# Side-chain requirements of a nanobody interface with an Fe-S oxidoreductase

The target is an Fe-S oxidoreductase from Actinomycetes, with the sequence: MRSRTARTAEERALERLEDLYAELPTLSCLGLCEKSCHQHIDASALERRRLLAKGVDLDAPTPDGACPALSRTFGAGRCSVHAIRPTICRLWGVSAAMPCEHGCVPDGGRVSDAQAMRWMLTSYDIGGHADTSPDVRALLEQCLADEHASALLSRYLRGDRSITAQLRDRILQLRVGPPHPS

The starting nanobody, numbered sequentially along its chain, is: QVQLQESGGGLVQPGGSLRLSCAASGFIFILSPMSWVRQAPGEGREWVSGIVSVYRSTDYADSVKGRFTIARDNVKNTLYLLMDSLKSDDTAVYYCAKGKRPFGFLGRGEIESWGQGTQVTVSS

The two are predicted to dock like this:
Amino acid sequence: MRSRTARTAEERALERLEDLYAELPTLSCLGLCEKSCHQHIDASALERRRLLAKGVDLDAPTPDGACPALSRTFGAGRCSVHAIRPTICRLWGVSAAMPCEHGCVPDGGRVSDAQAMRWMLTSYDIGGHADTSPDVRALLEQCLADEHASALLSRYLRGDRSITAQLRDRILQLRVGPPHPS
Amino acid sequence: QVQLQESGGGLVQPGGSLRLSCAASGFIFILSPMSWVRQAPGEGREWVSGIVSVYRSTDYADSVKGRFTIARDNVKNTLYLLMDSLKSDDTAVYYCAKGKRPFGFLGRGEIESWGQGTQVTVSS
């Protein structure tokens, strides 16, 4: 019924997404996700479709702003779609900029903030966006590729405010680029 | 120093419209989720709407969904709340709020900074 090309393309995207998930560090999760899920999260278009197929609409309003996947049926909150949770939920606790408040860390230790951000951007590349700001995404990729900007970004993400002006200036330099190279 | 300056509040009749603005400085605006929070006299703070930074997703409290629209201008470093079909229950001080964490968060649980607020009064 569907064309072989259309089905094959989505199958490839799902395979790439699962490959990405397999690259992510494994966390020794304590199952205390309720506190981390008291916020609405974002995901790629493909990830949103996977969740919607399991009855979870990430855009659905909730009275307290918690993630629509947070189930409270059993007292303490649990993610109703944990097995297919999007990339951002798999990165919670993985880097210093995204710490788990309950102390969960990857078995092999935390990774750099730059690597965690690269995985997020990769998930959007694989799964697409509904409302993408391509210029912002491209700028962040340039920041991650620039050693100086990447180091400043990591400090900023961890809450260091002393370097805000330096990071802003570096972002502006990357955004503008050389004036009219020709 | 994070600075958030709200403007655009005022007195309107029920069914009216307002546009709130929040001028932001002292941080990297494009990296920050932003939100609007309101507080009626004698009440606790109520989260109204949020918008993420890189991948633009929005969310709204049930009480305002379909009537309010949150938007951001990453060039002007400005957050907006377009309020339509205003009701007396919308009367409050509205605060612009900066989330602490980047990416994928609508700023509800980890607010780093607040503005001074702008008063919205809906009365006939």

All structures and effects on binding described here are computed predictions, not experimental measurements.

## The middle of CDR3

The first candidate carries F105->H, at a binder phenylalanine that lies against target Q39 and W92. It ranks lower than the starting design, which remains the current lead. The variant cannot be placed reliably on the target, so its contacts are unknown. Histidine is smaller and more polar than phenylalanine, and is plausibly a poorer partner for the tryptophan.

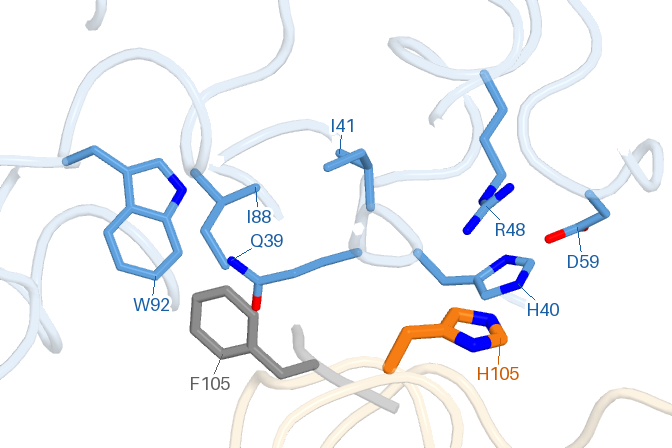
F105->H, with the old side chain in gray, the new one in orange and target residues, including Q39, I41, I88 and W92, in blue. Here and below, any dashes link polar atoms that lie close in one sampled model; the text follows the consensus of the predictions, so the two can differ.

P102->I replaces a binder proline that rests on target L157. This candidate also ranks lower. The isoleucine still meets L157, and binder F103 gains target M120, but binder L31, S57 and L106 lose their respective contacts with target L153, R48 and H40. Since proline restricts the backbone, these scattered losses suggest that it helps set the shape in which the loop meets the target.

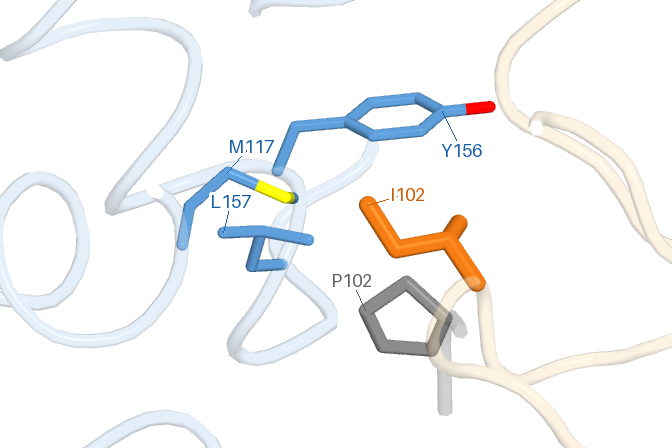
P102->I beside target M117, Y156 and L157.

Binder L106 leans on target H40, and L106->T substitutes a smaller, polar side chain. The candidate ranks higher and becomes the current lead. Threonine keeps the H40 contact, while binder G104 forms a backbone hydrogen bond with target D42 and binder F103 reaches target M120. There are apparent costs: binder S57 loses its hydrogen bond to target R48, binder R108 leaves target G65, and binder D59 approaches the like-charged target D59. The shorter side chain may let the loop settle close enough to pair its backbone with the target's.

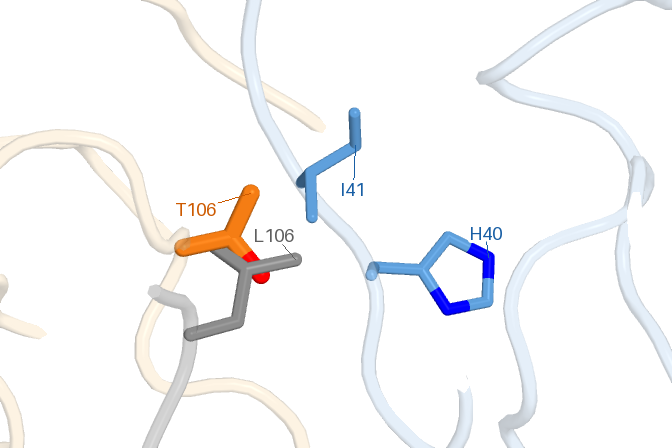
L106->T with target H40 and I41.

## CDR2 and CDR1

In CDR2, V54->R puts a long, charged side chain where the binder's valine touches target L140. The result ranks below the current lead. The arginine only grazes target S133, and the binder shifts, gaining contacts through I30, L31 and F103 but losing the bond from G104 to target D42 and the contact of F105 with target I41. A charged group probably cannot be accommodated beside the leucine without moving the rest of the interface.

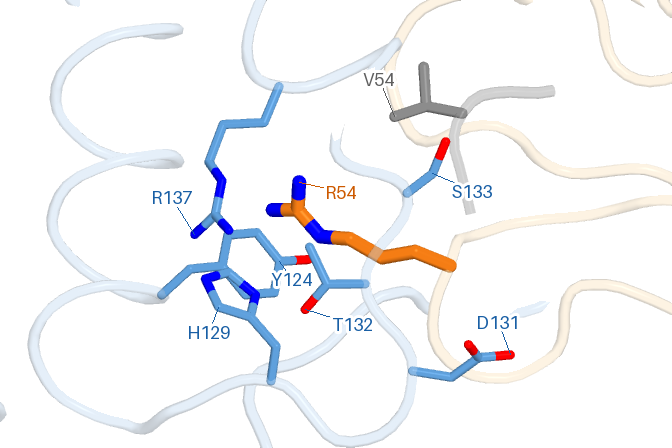
V54->R near target Y124, H129, S133 and R137, with the old binder laid onto the new pose.

The mutation S32->R alters a CDR1 serine that makes only marginal contact with target Y156. It ranks far lower, and modelling gives no dependable arrangement of the complex. There are thus no contacts to explain the result, although crowding near Y156 and repulsion from target R161 are both possible.

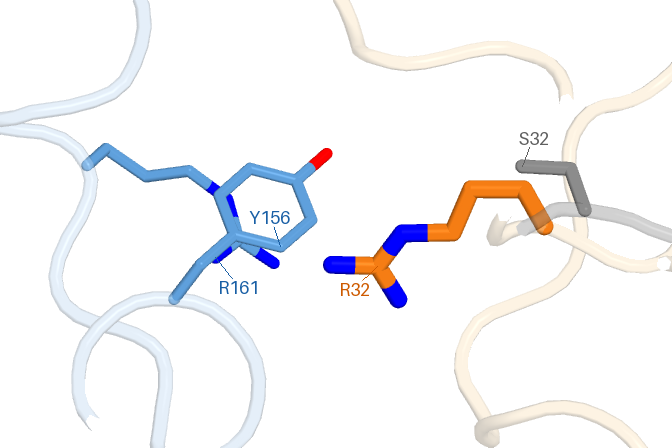
S32->R with target Y156 and R161.

Binder I28 nestles among target Y156, T164, L167 and R168, and its backbone hydrogen-bonds to Y156. With I28->F, the design ranks far lower. The ring touches target Y156, L167 and I171, but the hydrogen bond and the T164 and R168 contacts disappear. A contact from binder V54 to target V136 and a salt bridge from binder E112 to target R161 do not compensate. Both side chains are hydrophobic, so the likely problem is shape, with the bulkier ring displacing the backbone from its partner.

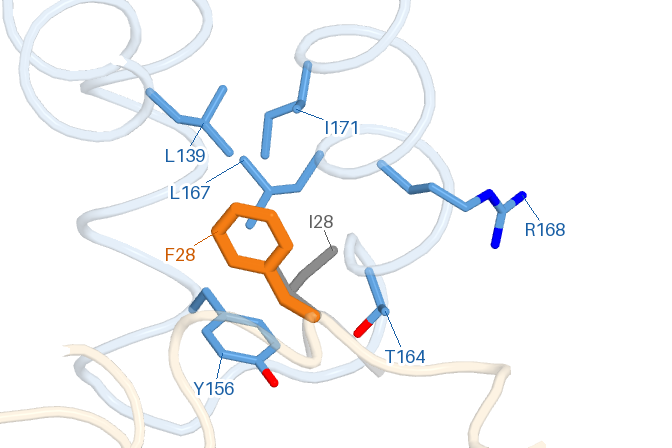
I28->F among target Y156, T164, L167, R168 and I171.

## Aromatic and charged positions in CDR3 and CDR2

F105->Y adds a hydroxyl to a binder ring that, in the current lead, contacts target Q39, I41, I88 and W92. The candidate ranks lower. Tyrosine retains these neighbours except I88, while binder D59 gains a hydrogen bond to target H40 and binder D62 meets target P61. Together with the histidine result, this suggests that the site prefers a wholly nonpolar ring.

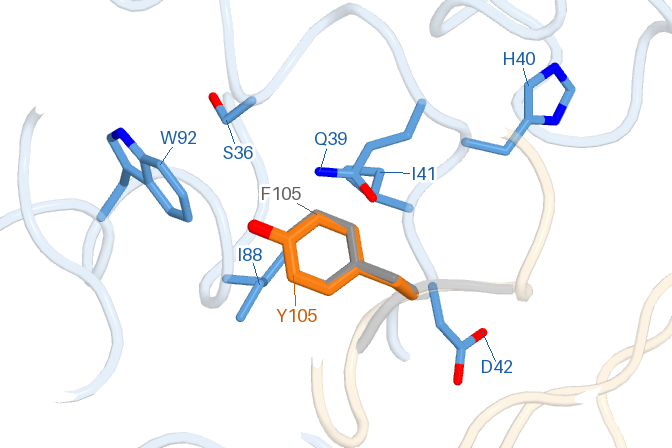
F105->Y with target residues including Q39, I41, I88 and W92.

Binder E112 only brushes target R161 in the current lead, and E112->Q removes its charge while preserving its size. This mutation lowers the ranking. The glutamine has no persistent partner on the target. Because opposite charges attract without close contact, the glutamate may contribute more than its loose association implies.

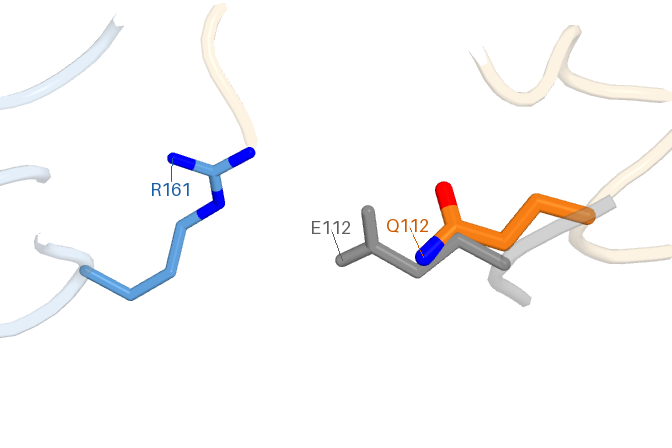
E112->Q and target R161.

In CDR2, R56->G removes a binder side chain that lies against target S133. The design ranks higher, and G56 joins T106 in the current lead. Glycine makes only faint contact with target A130 and T132, so the contacts do not readily explain the gain. It may permit a more favorable backbone conformation, or spare the cost of confining a long, charged side chain.

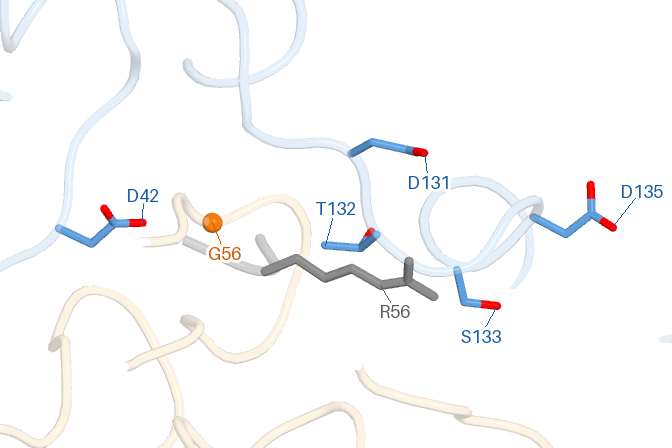
R56->G near target D131, T132, S133 and D135.

The next candidate, R108->Y, places an aromatic ring where the binder's CDR3 arginine contacts target H40. It ranks far lower than the current lead. Tyrosine still touches H40, but binder T106 loses its backbone hydrogen bond with that residue. The ring may disturb the alignment of the two backbones, in which case keeping the side-chain contact is not enough.

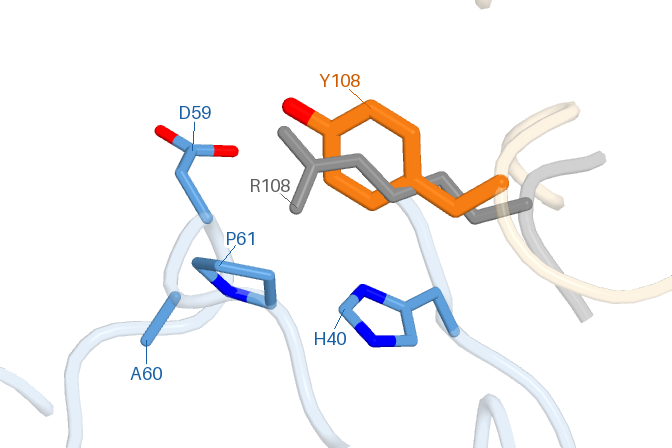
R108->Y with target H40, D59, A60 and P61.

## Positions facing target Q39, D42 and W92

R101->E reverses the charge of a CDR3 residue that extends along target Q39 and W92. This candidate ranks lower. The glutamate turns to other partners, forming a hydrogen bond with target Y156 and a salt bridge with target R161. The binder also moves, separating P102 from target L157 and breaking the backbone bond between T106 and target H40. The new polar interactions seem to be worth less than the arrangement they replace.

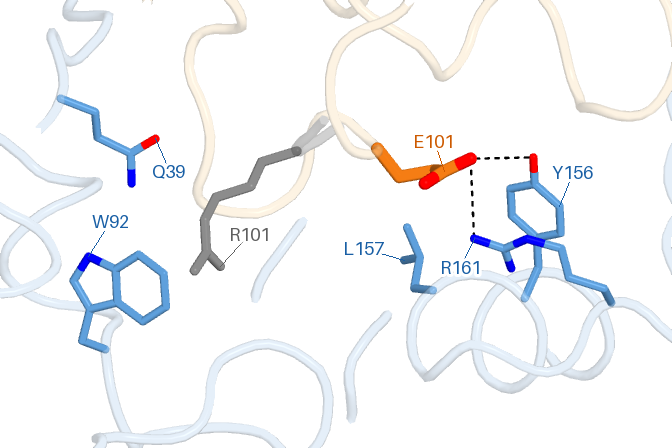
R101->E with target Q39, W92, Y156, L157 and R161.

Binder G104 pairs its backbone with that of target D42, and G104->I gives it a branched hydrophobic side chain. The ranking falls. Isoleucine reaches target M117 and L157, but the D42 bond is lost and the nanobody is repositioned. Although binder I30 and F105 gain neighbours, binder L31, V52 and F103 part from target L153, D42 and M117, respectively. Glycine probably allows a close approach of the backbones that isoleucine obstructs.

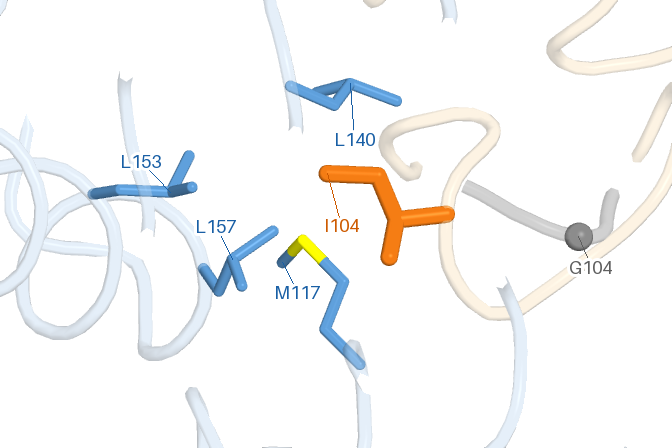
G104->I near target M117, L140, L153 and L157, with the old binder superimposed on the new pose.

R101->K exchanges the binder arginine beside target Q39 and W92 for another long, positive residue. The two designs rank about the same, and the current lead keeps its arginine. Lysine holds the Q39 contact but not the one with W92, which suggests that length or positive charge matters more here than touching the tryptophan.

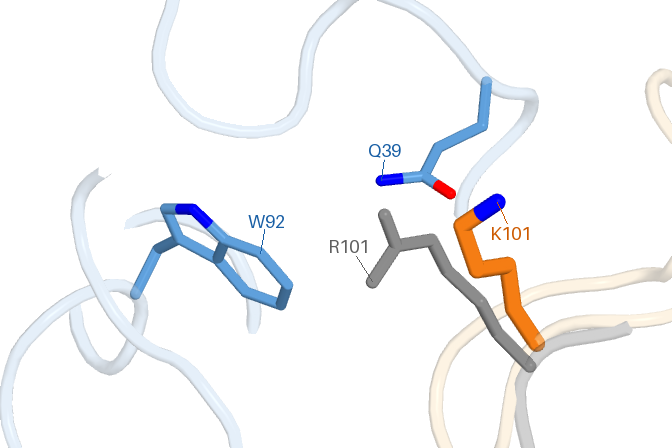
R101->K with target Q39 and W92.

In CDR2, binder V52 sits against target D42, and V52->G removes its side chain. This candidate ranks higher and is carried forward as the current lead. Glycine itself scarcely reaches D42, but binder Y55 now contacts target D42 and M120 in place of H129 and R137. The benefit is probably indirect, with the vacated space or added flexibility letting the tyrosine find a better seat.

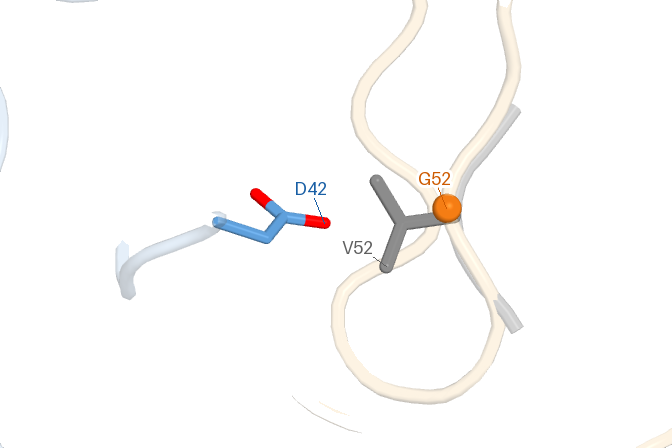
V52->G and target D42.

R101->S places a short, neutral residue at the binder position where arginine still contacts target Q39 and W92. It ranks far lower. Serine makes no lasting contact, and the binder shifts: F103 leaves target L157 and T106 loses a hydrogen bond to the backbone of target H40, while Y55 returns to target H129 and E112 forms a salt bridge with target R161. Read alongside glutamate and lysine, serine suggests that a long, positive side chain here helps hold CDR3 in place.

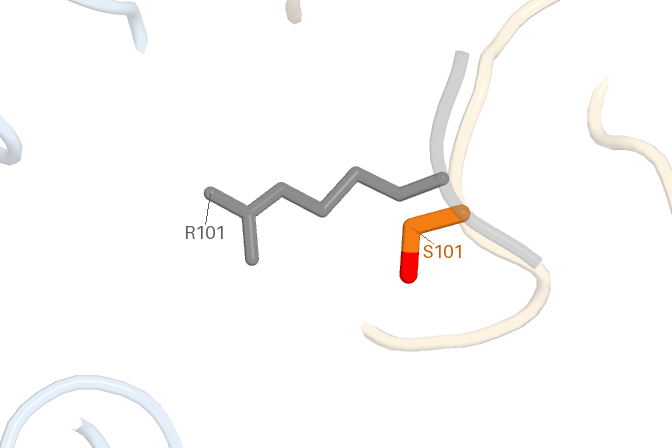
R101->S, with the old binder laid onto the new pose and no target residue near enough to be drawn.

## The interface as a whole

The best design combines L106->T, R56->G and V52->G. It ranks far higher than the start, and its interface is predicted with moderate confidence. Its sequence is: QVQLQESGGGLVQPGGSLRLSCAASGFIFILSPMSWVRQAPGEGREWVSGIGSVYGSTDYADSVKGRFTIARDNVKNTLYLLMDSLKSDDTAVYYCAKGKRPFGFTGRGEIESWGQGTQVTVSS

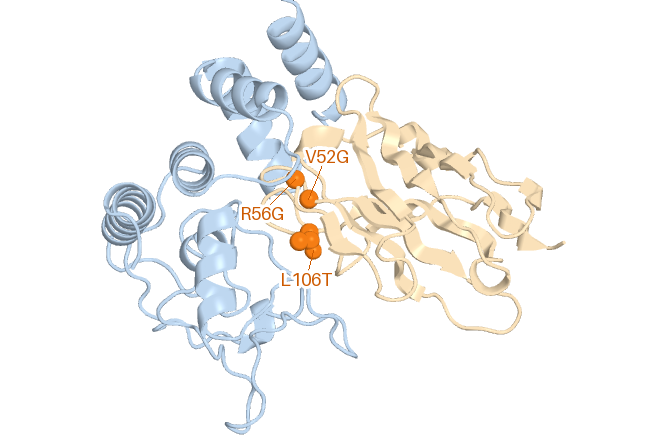
The whole final complex, with the target in pale blue, the binder in pale orange and the side chains that differ from the start as orange spheres.

The predictions favor a binder whose CDR3 backbone pairs with target H40 and D42, supported by glycine at 104, threonine at 106 and arginine at 108. Nonpolar contacts surround this pairing: binder F105 lies against target I41, I88 and W92, binder F103 against target M98, M117, M120 and L157, and binder P102 against L157. Binder position 101 does best with arginine or lysine, and 112 with glutamate rather than glutamine.

In CDR1, the models prefer isoleucine at 28, fitted against target Y156 and L167, and the small serine at 32. In CDR2, they prefer valine to arginine at 54 and favor glycine at 52 and 56, a setting in which binder Y55 rests on target M120 and Y124 and hydrogen-bonds to target S123.

The changes to avoid, according to these predictions, are polar rings at binder position 105, aromatic replacements at 28 and 108, isoleucine at 102 or 104, arginine at 32 or 54, and short or acidic residues at 101. Every improvement in this series comes from a smaller side chain near an existing anchor, whereas new contacts gained at the expense of backbone hydrogen bonds accompany weaker predicted binding.